# Fitting a minibinder to a helix-turn-helix protein

The site on this target, a helix-turn-helix domain-containing protein from Streptomyces, posed a problem of mixed chemistry. Its helices presented nonpolar side chains alongside glutamines, arginines and exposed backbone groups. A partner for such a surface has to cover hydrocarbon while compensating any polar groups that it takes away from water.

The target sequence was: MTRGEHAQRVDTIGFSVTRPSARHAQWHWATPQAQPILATRDLPSILRFYRQAHGLNQTALGKLLGYDKTYISALELGKRVLDDVGSRRRVCDCLQLPPHVLGITDR

The starting design, a 93-residue minibinder, was: MLYEIDQAIRILRRAGRDEITRFFVRLLRNMRNQLERNIDDDDFDIDDFVDWAFTFIGYLRMYRNSSISRAVRRRIIRLILRLIRRLLRRRRR

All structures and outcomes here were predicted by computation, and binding was never measured. A script chose the substitutions, and each trial applied them to the binder that was then the running best.

## Trial 1: D51Q, W52T and Y59L

Three substitutions fell in the binder's third helix. Asp51 had formed a salt bridge with target Arg48, Trp52 had lain against target Gln52 and hydrogen-bonded to it, and Tyr59 had rested on target Ile37 and Phe49.

The variant was predicted to bind far more weakly than the starting design, which remained the running best. It could not be placed reliably on the target. With a charge and two aromatic side chains removed together, the loss could not be assigned to any one substitution.

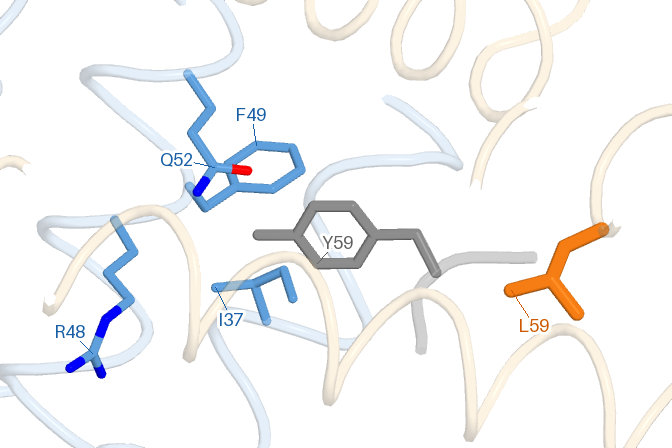
Y59L overlaid on the earlier pose, with the old side chain gray, the new one orange, and target Ile37, Arg48, Phe49 and Gln52 blue. Only one of the repeated predictions is pictured each time, with dashes for its possible hydrogen bonds; some don't hold up in repeat predictions, and the text doesn't count them.

## Trial 2: I20E

Ile20, in the binder's second helix, had leaned on target Pro32. I20E exchanged its branched hydrocarbon for an acidic side chain.

This design outperformed the running best in silico and replaced it. Glu20 only grazed target Gln33, but binder Leu27 gained contact with target Ala53, and binder Trp52 gained a backbone hydrogen bond with target Gln52. Giving up the proline contact may have let the helices settle more favorably elsewhere.

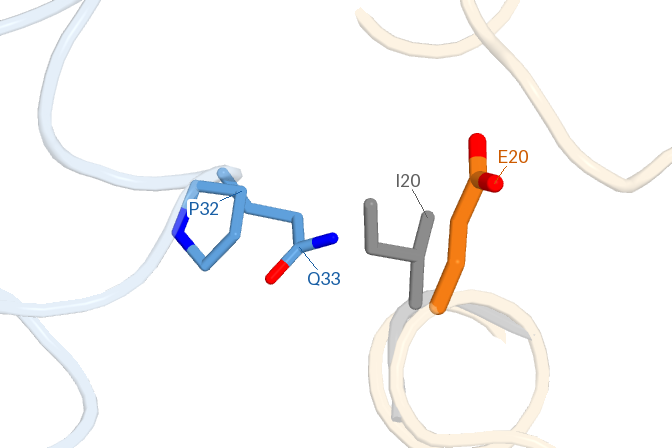
I20E beside target Pro32 and Gln33.

## Trial 3: T55D and Y59L

Binder Thr55 had touched target Gln52. Binder Tyr59 had covered target Ile37 and Phe49, and in the running best also hydrogen-bonded to the latter's backbone.

Together, T55D and Y59L underperformed badly in silico and were dropped. No dependable binding arrangement emerged, leaving it unclear whether the added charge, the missing ring or both were responsible.

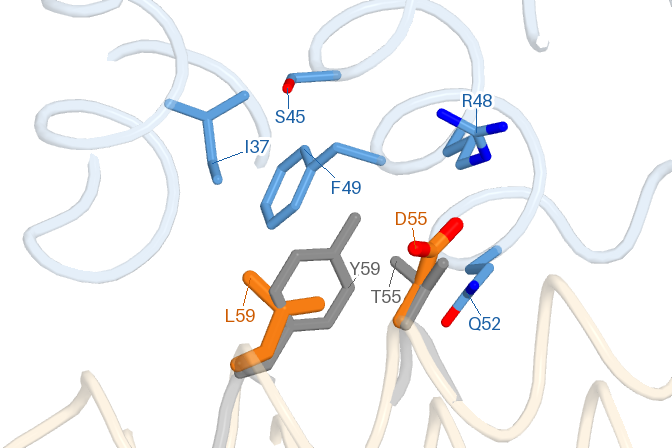
T55D and Y59L overlaid on the earlier pose, near target Ile37, Arg48, Phe49 and Gln52.

## Trial 4: Y63V

Y63V shortened a loop residue just past the binder's third helix. The tyrosine had contacted target Gln33 and Pro36 and made a hydrogen bond to the Gln33 backbone.

Predicted binding was much weaker, and Tyr63 stayed. The variant's position on the target was uncertain. Valine lacks both the reach of the ring and its hydroxyl, so it probably could not maintain this combination of packing and hydrogen bonding.

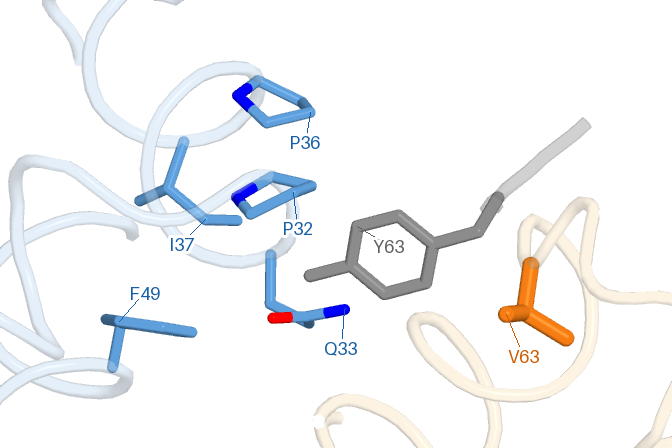
Y63V overlaid on the earlier pose, near target Pro32, Gln33 and Pro36.

## Trial 5: Y59L

Y59L was now made alone, replacing the binder ring that had lain over target Ile37 and Phe49 and bonded to the Phe49 backbone.

The variant was predicted to bind far more weakly and was discarded. No well-defined complex formed in the model. Hydrophobic character alone was apparently insufficient here, and tyrosine's flat shape or hydroxyl likely mattered. This substitution could have accounted for the losses in trials 1 and 3, although that did not clear its companions.

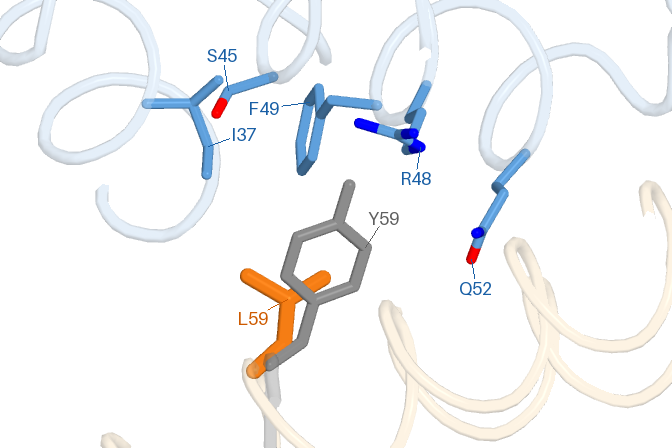
Y59L alone, overlaid on the earlier pose near target Ile37, Ser45 and Phe49.

## Trial 6: F56N

Phe56, in the binder's third helix, had made only glancing contact with target Gln52. F56N put a small polar amide in its place.

In silico, the design underperformed by a wide margin, and Phe56 was retained. The variant had no trustworthy placement, which so slight a contact does not explain. The ring may have supported the packing of the binder's own helices.

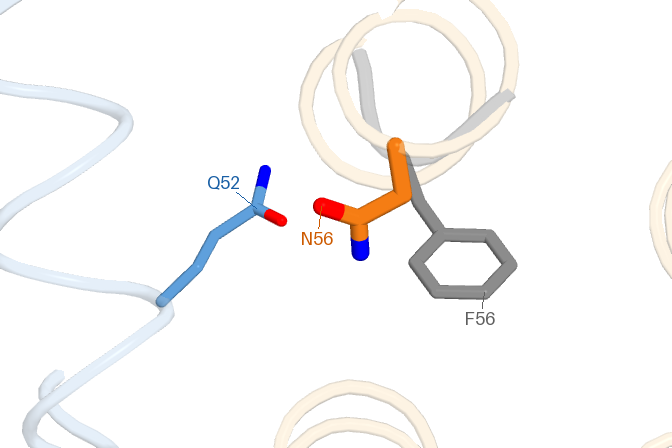
F56N overlaid on the earlier pose, beside target Gln52.

## Trial 7: M31A, V50I and D51Q

Binder Met31 and Val50, in the second and third helices, had made no consistent contact with the target. Binder Asp51 had paired with target Arg48.

Much weaker binding was predicted, so the running best stood. The model left the docking unresolved. Altered packing within the binder was one possible cause, but it could not be separated from the removal of the charge.

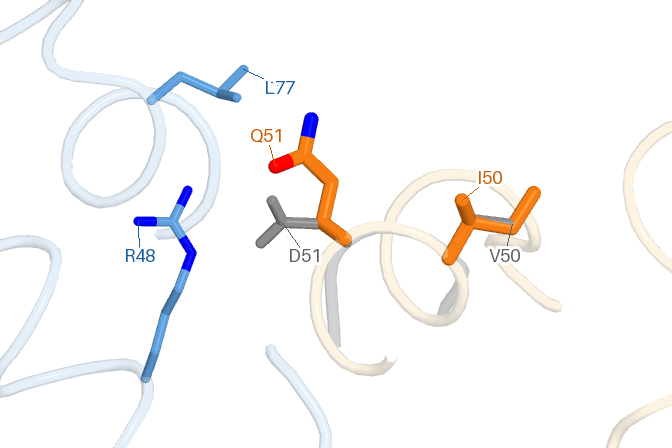
D51Q and V50I overlaid on the earlier pose, with target Arg48 and Leu77.

## Trial 8: Q34Y and W52Q

Binder Gln34 had hydrogen-bonded to the backbone of target Gly55. Binder Trp52 had contacted target Gln52 and Leu56, forming hydrogen bonds with the former. The substitutions added an aromatic side chain to the second helix and took one from the third.

The pair greatly underperformed the running best in silico and was set aside. Without a credible bound arrangement, crowding by the new tyrosine could not be distinguished from a poor fit of the new glutamine.

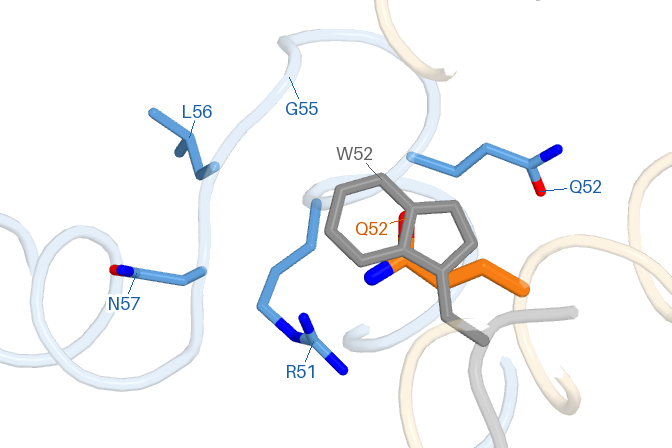
W52Q near target Arg51, Gln52, Gly55 and Leu56.

## Trial 9: D41S, W52T and T55D

Asp41 lay in a binder loop with no persistent target partner. Binder Trp52 had packed against target Gln52 and Leu56 and hydrogen-bonded to that glutamine, which binder Thr55 also touched.

The variant was predicted to bind more tightly, and all three substitutions entered the running best. Binder Asp55 formed a salt bridge with target Arg48, while binder Thr52 and, newly, Met31 lay against target Gln52. Ser41 remained without a regular partner, and binder Gln34 lost its bond to target Gly55.

The new charge pair and the repacking plausibly outweighed the lost tryptophan contacts, though no substitution was isolated. W52T and T55D had each appeared in a losing variant with Y59L, a reminder that a group's result need not apply to every member.

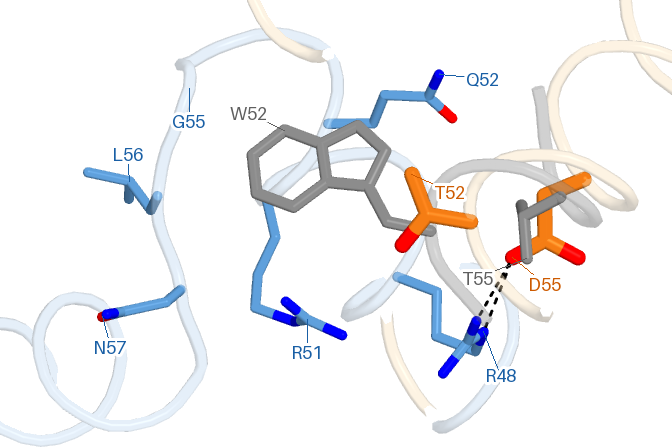
W52T and T55D with target Arg48, Arg51, Gln52 and Leu56.

## Trial 10: L27F and Y59W

Both substitutions enlarged binder side chains at the interface. Leu27 had fitted against target Gln52 and Ala53, and Tyr59 against target Ile37 and Phe49.

The bulkier design was predicted to bind much more weakly and was not kept. It found no convincing seat on the target. Either larger side chain may have overfilled a space that was already snug.

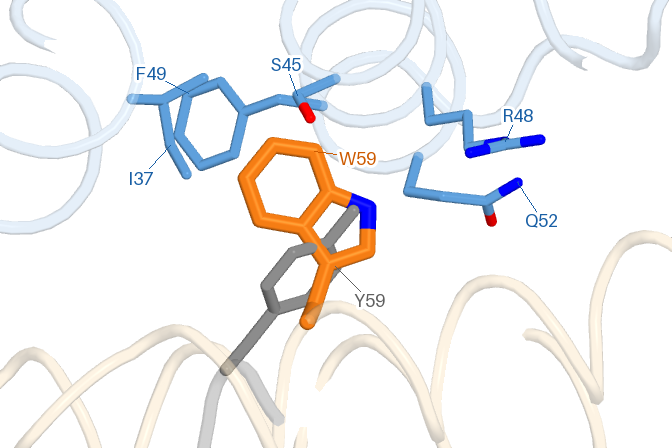
Y59W among target Ile37, Ser45, Arg48 and Phe49.

## Trial 11: E20I

E20I restored the binder's original isoleucine in place of a glutamate that had only brushed target Gln33.

The reversion underperformed sharply in silico, and Glu20 was kept. Ile20 packed against target Pro32 and Gln33, and binder Asp55 gained a hydrogen bond to target Gln52. However, binder Leu27 lost target Ala53, and binder Met31 lost target Gln52. As in trial 2, packing at this end of the second helix seemed to come at the expense of a better fit farther along it.

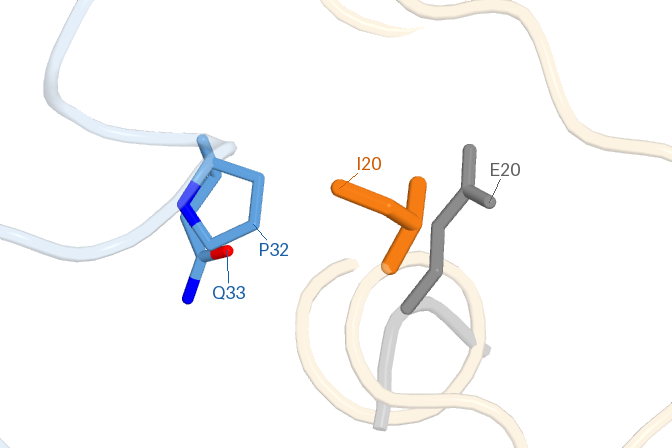
E20I beside target Pro32 and Gln33.

## Trial 12: F23Y, T52A and Y59M

Phe23, in the binder's second helix, had contacted target Gln33 and Phe49. Binder Thr52 had touched target Gln52, and binder Tyr59 had covered target Ile37 and Phe49.

Modelled binding weakened greatly, leaving the running best unchanged. No new contacts could be assigned with confidence. Losing the Tyr59 ring was a plausible cause, given trial 5, but the added hydroxyl and the trimmed threonine could also have contributed.

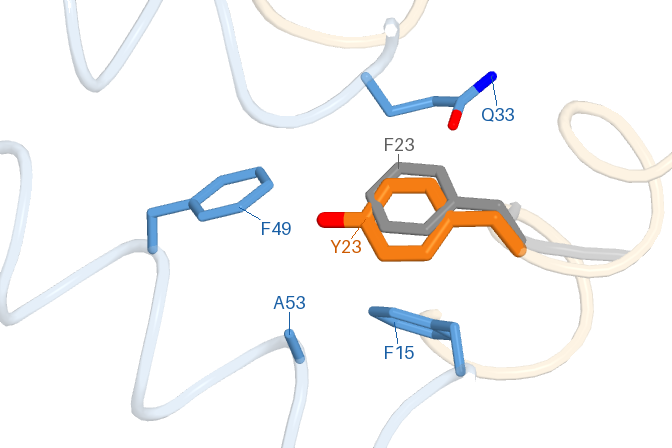
F23Y overlaid on the earlier pose, near target Phe15, Gln33, Phe49 and Ala53.

## Trial 13: F23M

F23M replaced the binder ring lying against target Gln33 and Phe49 with a flexible thioether.

This single substitution was predicted to make binding far weaker, and Phe23 stayed. The complex was poorly defined. Methionine is also nonpolar, so the loss suggested that the site favored a broad, rigid aromatic face next to target Phe49.

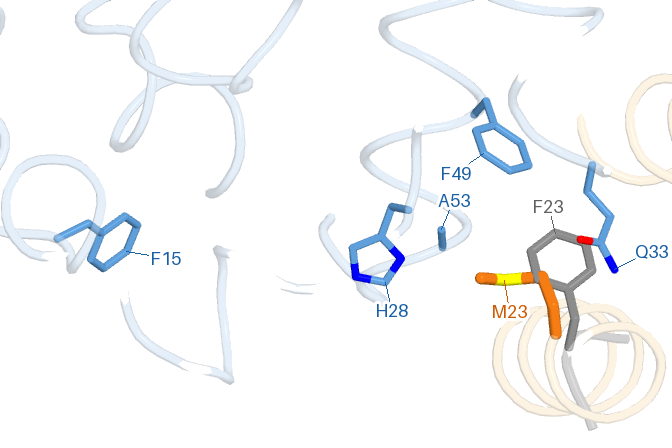
F23M among target Phe15, Gln33, Phe49 and Ala53.

## Trial 14: Q34L and D51Q

By this stage, binder Gln34 only skimmed the target loop of Gly55, Leu56 and Asn57. Binder Asp51 retained just a marginal contact with target Arg48.

With Q34L and D51Q, the design outperformed the running best in silico, and both were carried forward. Leu34 settled against target Gly55 and Leu56, while Gln51 stayed at the fringe of target Arg48. The added nonpolar packing was the likelier source of the gain, though it was not tested alone. The charge at binder position 51 had probably become dispensable once Asp55 paired with the arginine.

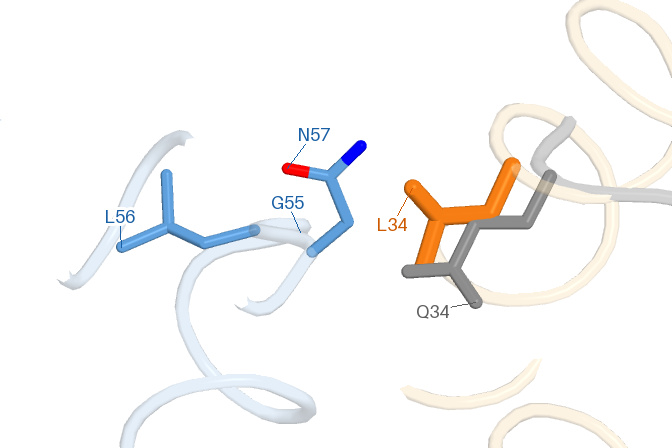
Q34L beside target Gly55, Leu56 and Asn57.

## Trial 15: F23L and F24E

These substitutions removed adjacent rings from the binder's second helix. Phe23 had nestled among target Trp27, Gln33 and Phe49, whereas Phe24 had no lasting target contact.

The variant underperformed heavily in silico and was rejected. Its binding geometry could not be established. The result agreed with a preference for phenylalanine at binder position 23, although a charge at position 24 might also have disturbed the binder's fold.

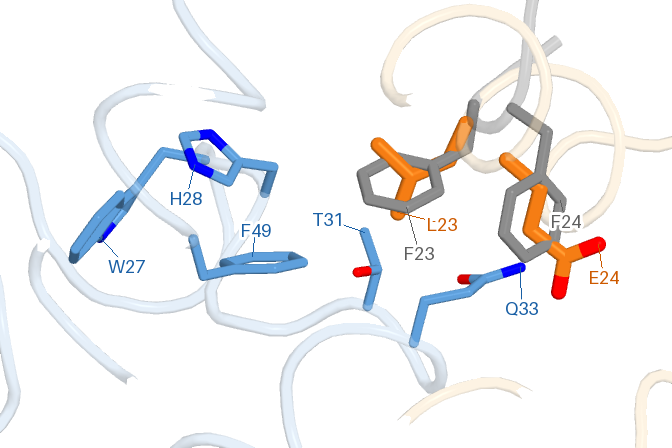
F23L and F24E near target Trp27, Gln33 and Phe49.

## Trial 16: E19I and F24V

Neither Glu19 nor Phe24 of the binder had a stable target contact in the running best. E19I and F24V gave both positions β-branched nonpolar side chains.

The prediction was for much weaker binding, and neither was adopted. No reliable complex was obtained, and the earlier contacts offered no explanation. Because β-branched residues tend to destabilize helices, a weakened second helix was one possibility; loss of internal support from Phe24 was another.

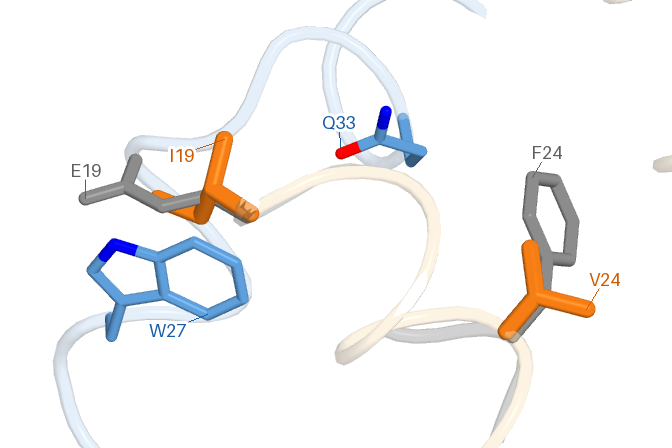
E19I and F24V overlaid on the earlier pose, near target Trp27 and Gln33.

## What the target wanted from a binder

The overall best design came from trial 14 and carried I20E, Q34L, D41S, D51Q, W52T and T55D. It was predicted to bind far more tightly than the start, with a confidently modelled interface.

Its sequence was: MLYEIDQAIRILRRAGRDEETRFFVRLLRNMRNLLERNIDSDDFDIDDFVQTAFDFIGYLRMYRNSSISRAVRRRIIRLILRLIRRLLRRRRR

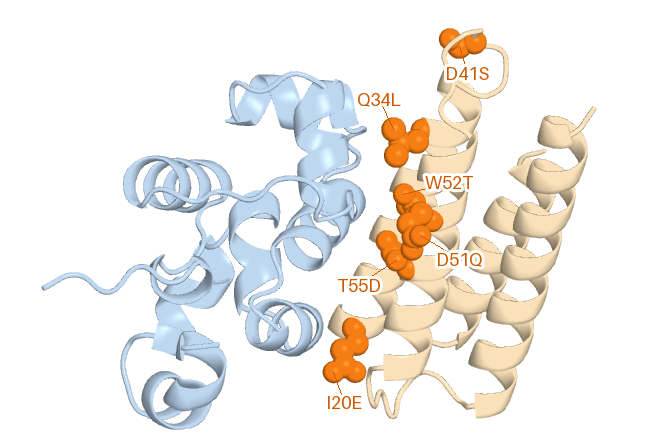
The final complex, with the target pale blue, the binder pale orange, and side chains that differ from the start as orange spheres.

The predictions favored three aromatic anchors on the binder: Phe23 against target Trp27, Gln33 and Phe49; Tyr59 on target Ile37 and Phe49; and Tyr63 on target Gln33 and Pro36, with a hydrogen bond to the backbone. Binder Met62 completed this cover over target Pro36 and Ile37.

Nearby, the favored design surrounded target Gln52 with binder Leu27, Met31 and Thr52, and laid nonpolar Leu34 on the target's Gly55–Leu56 loop. Binder Arg26 and Asn30 hydrogen-bonded to the target backbone, while binder Asp45, Asp48 and Asp55 paired with target Lys69, Arg51 and Arg48, respectively. Of these polar positions, only 55 was varied.

The predictions argued against aliphatic replacements for the three anchors, against enlarging binder positions 27 and 59 together, and against isoleucine in place of Glu20. They also favored keeping binder Phe56 and, less certainly, Phe24, whose rings had little contact with the target but may have held the binding helices in shape.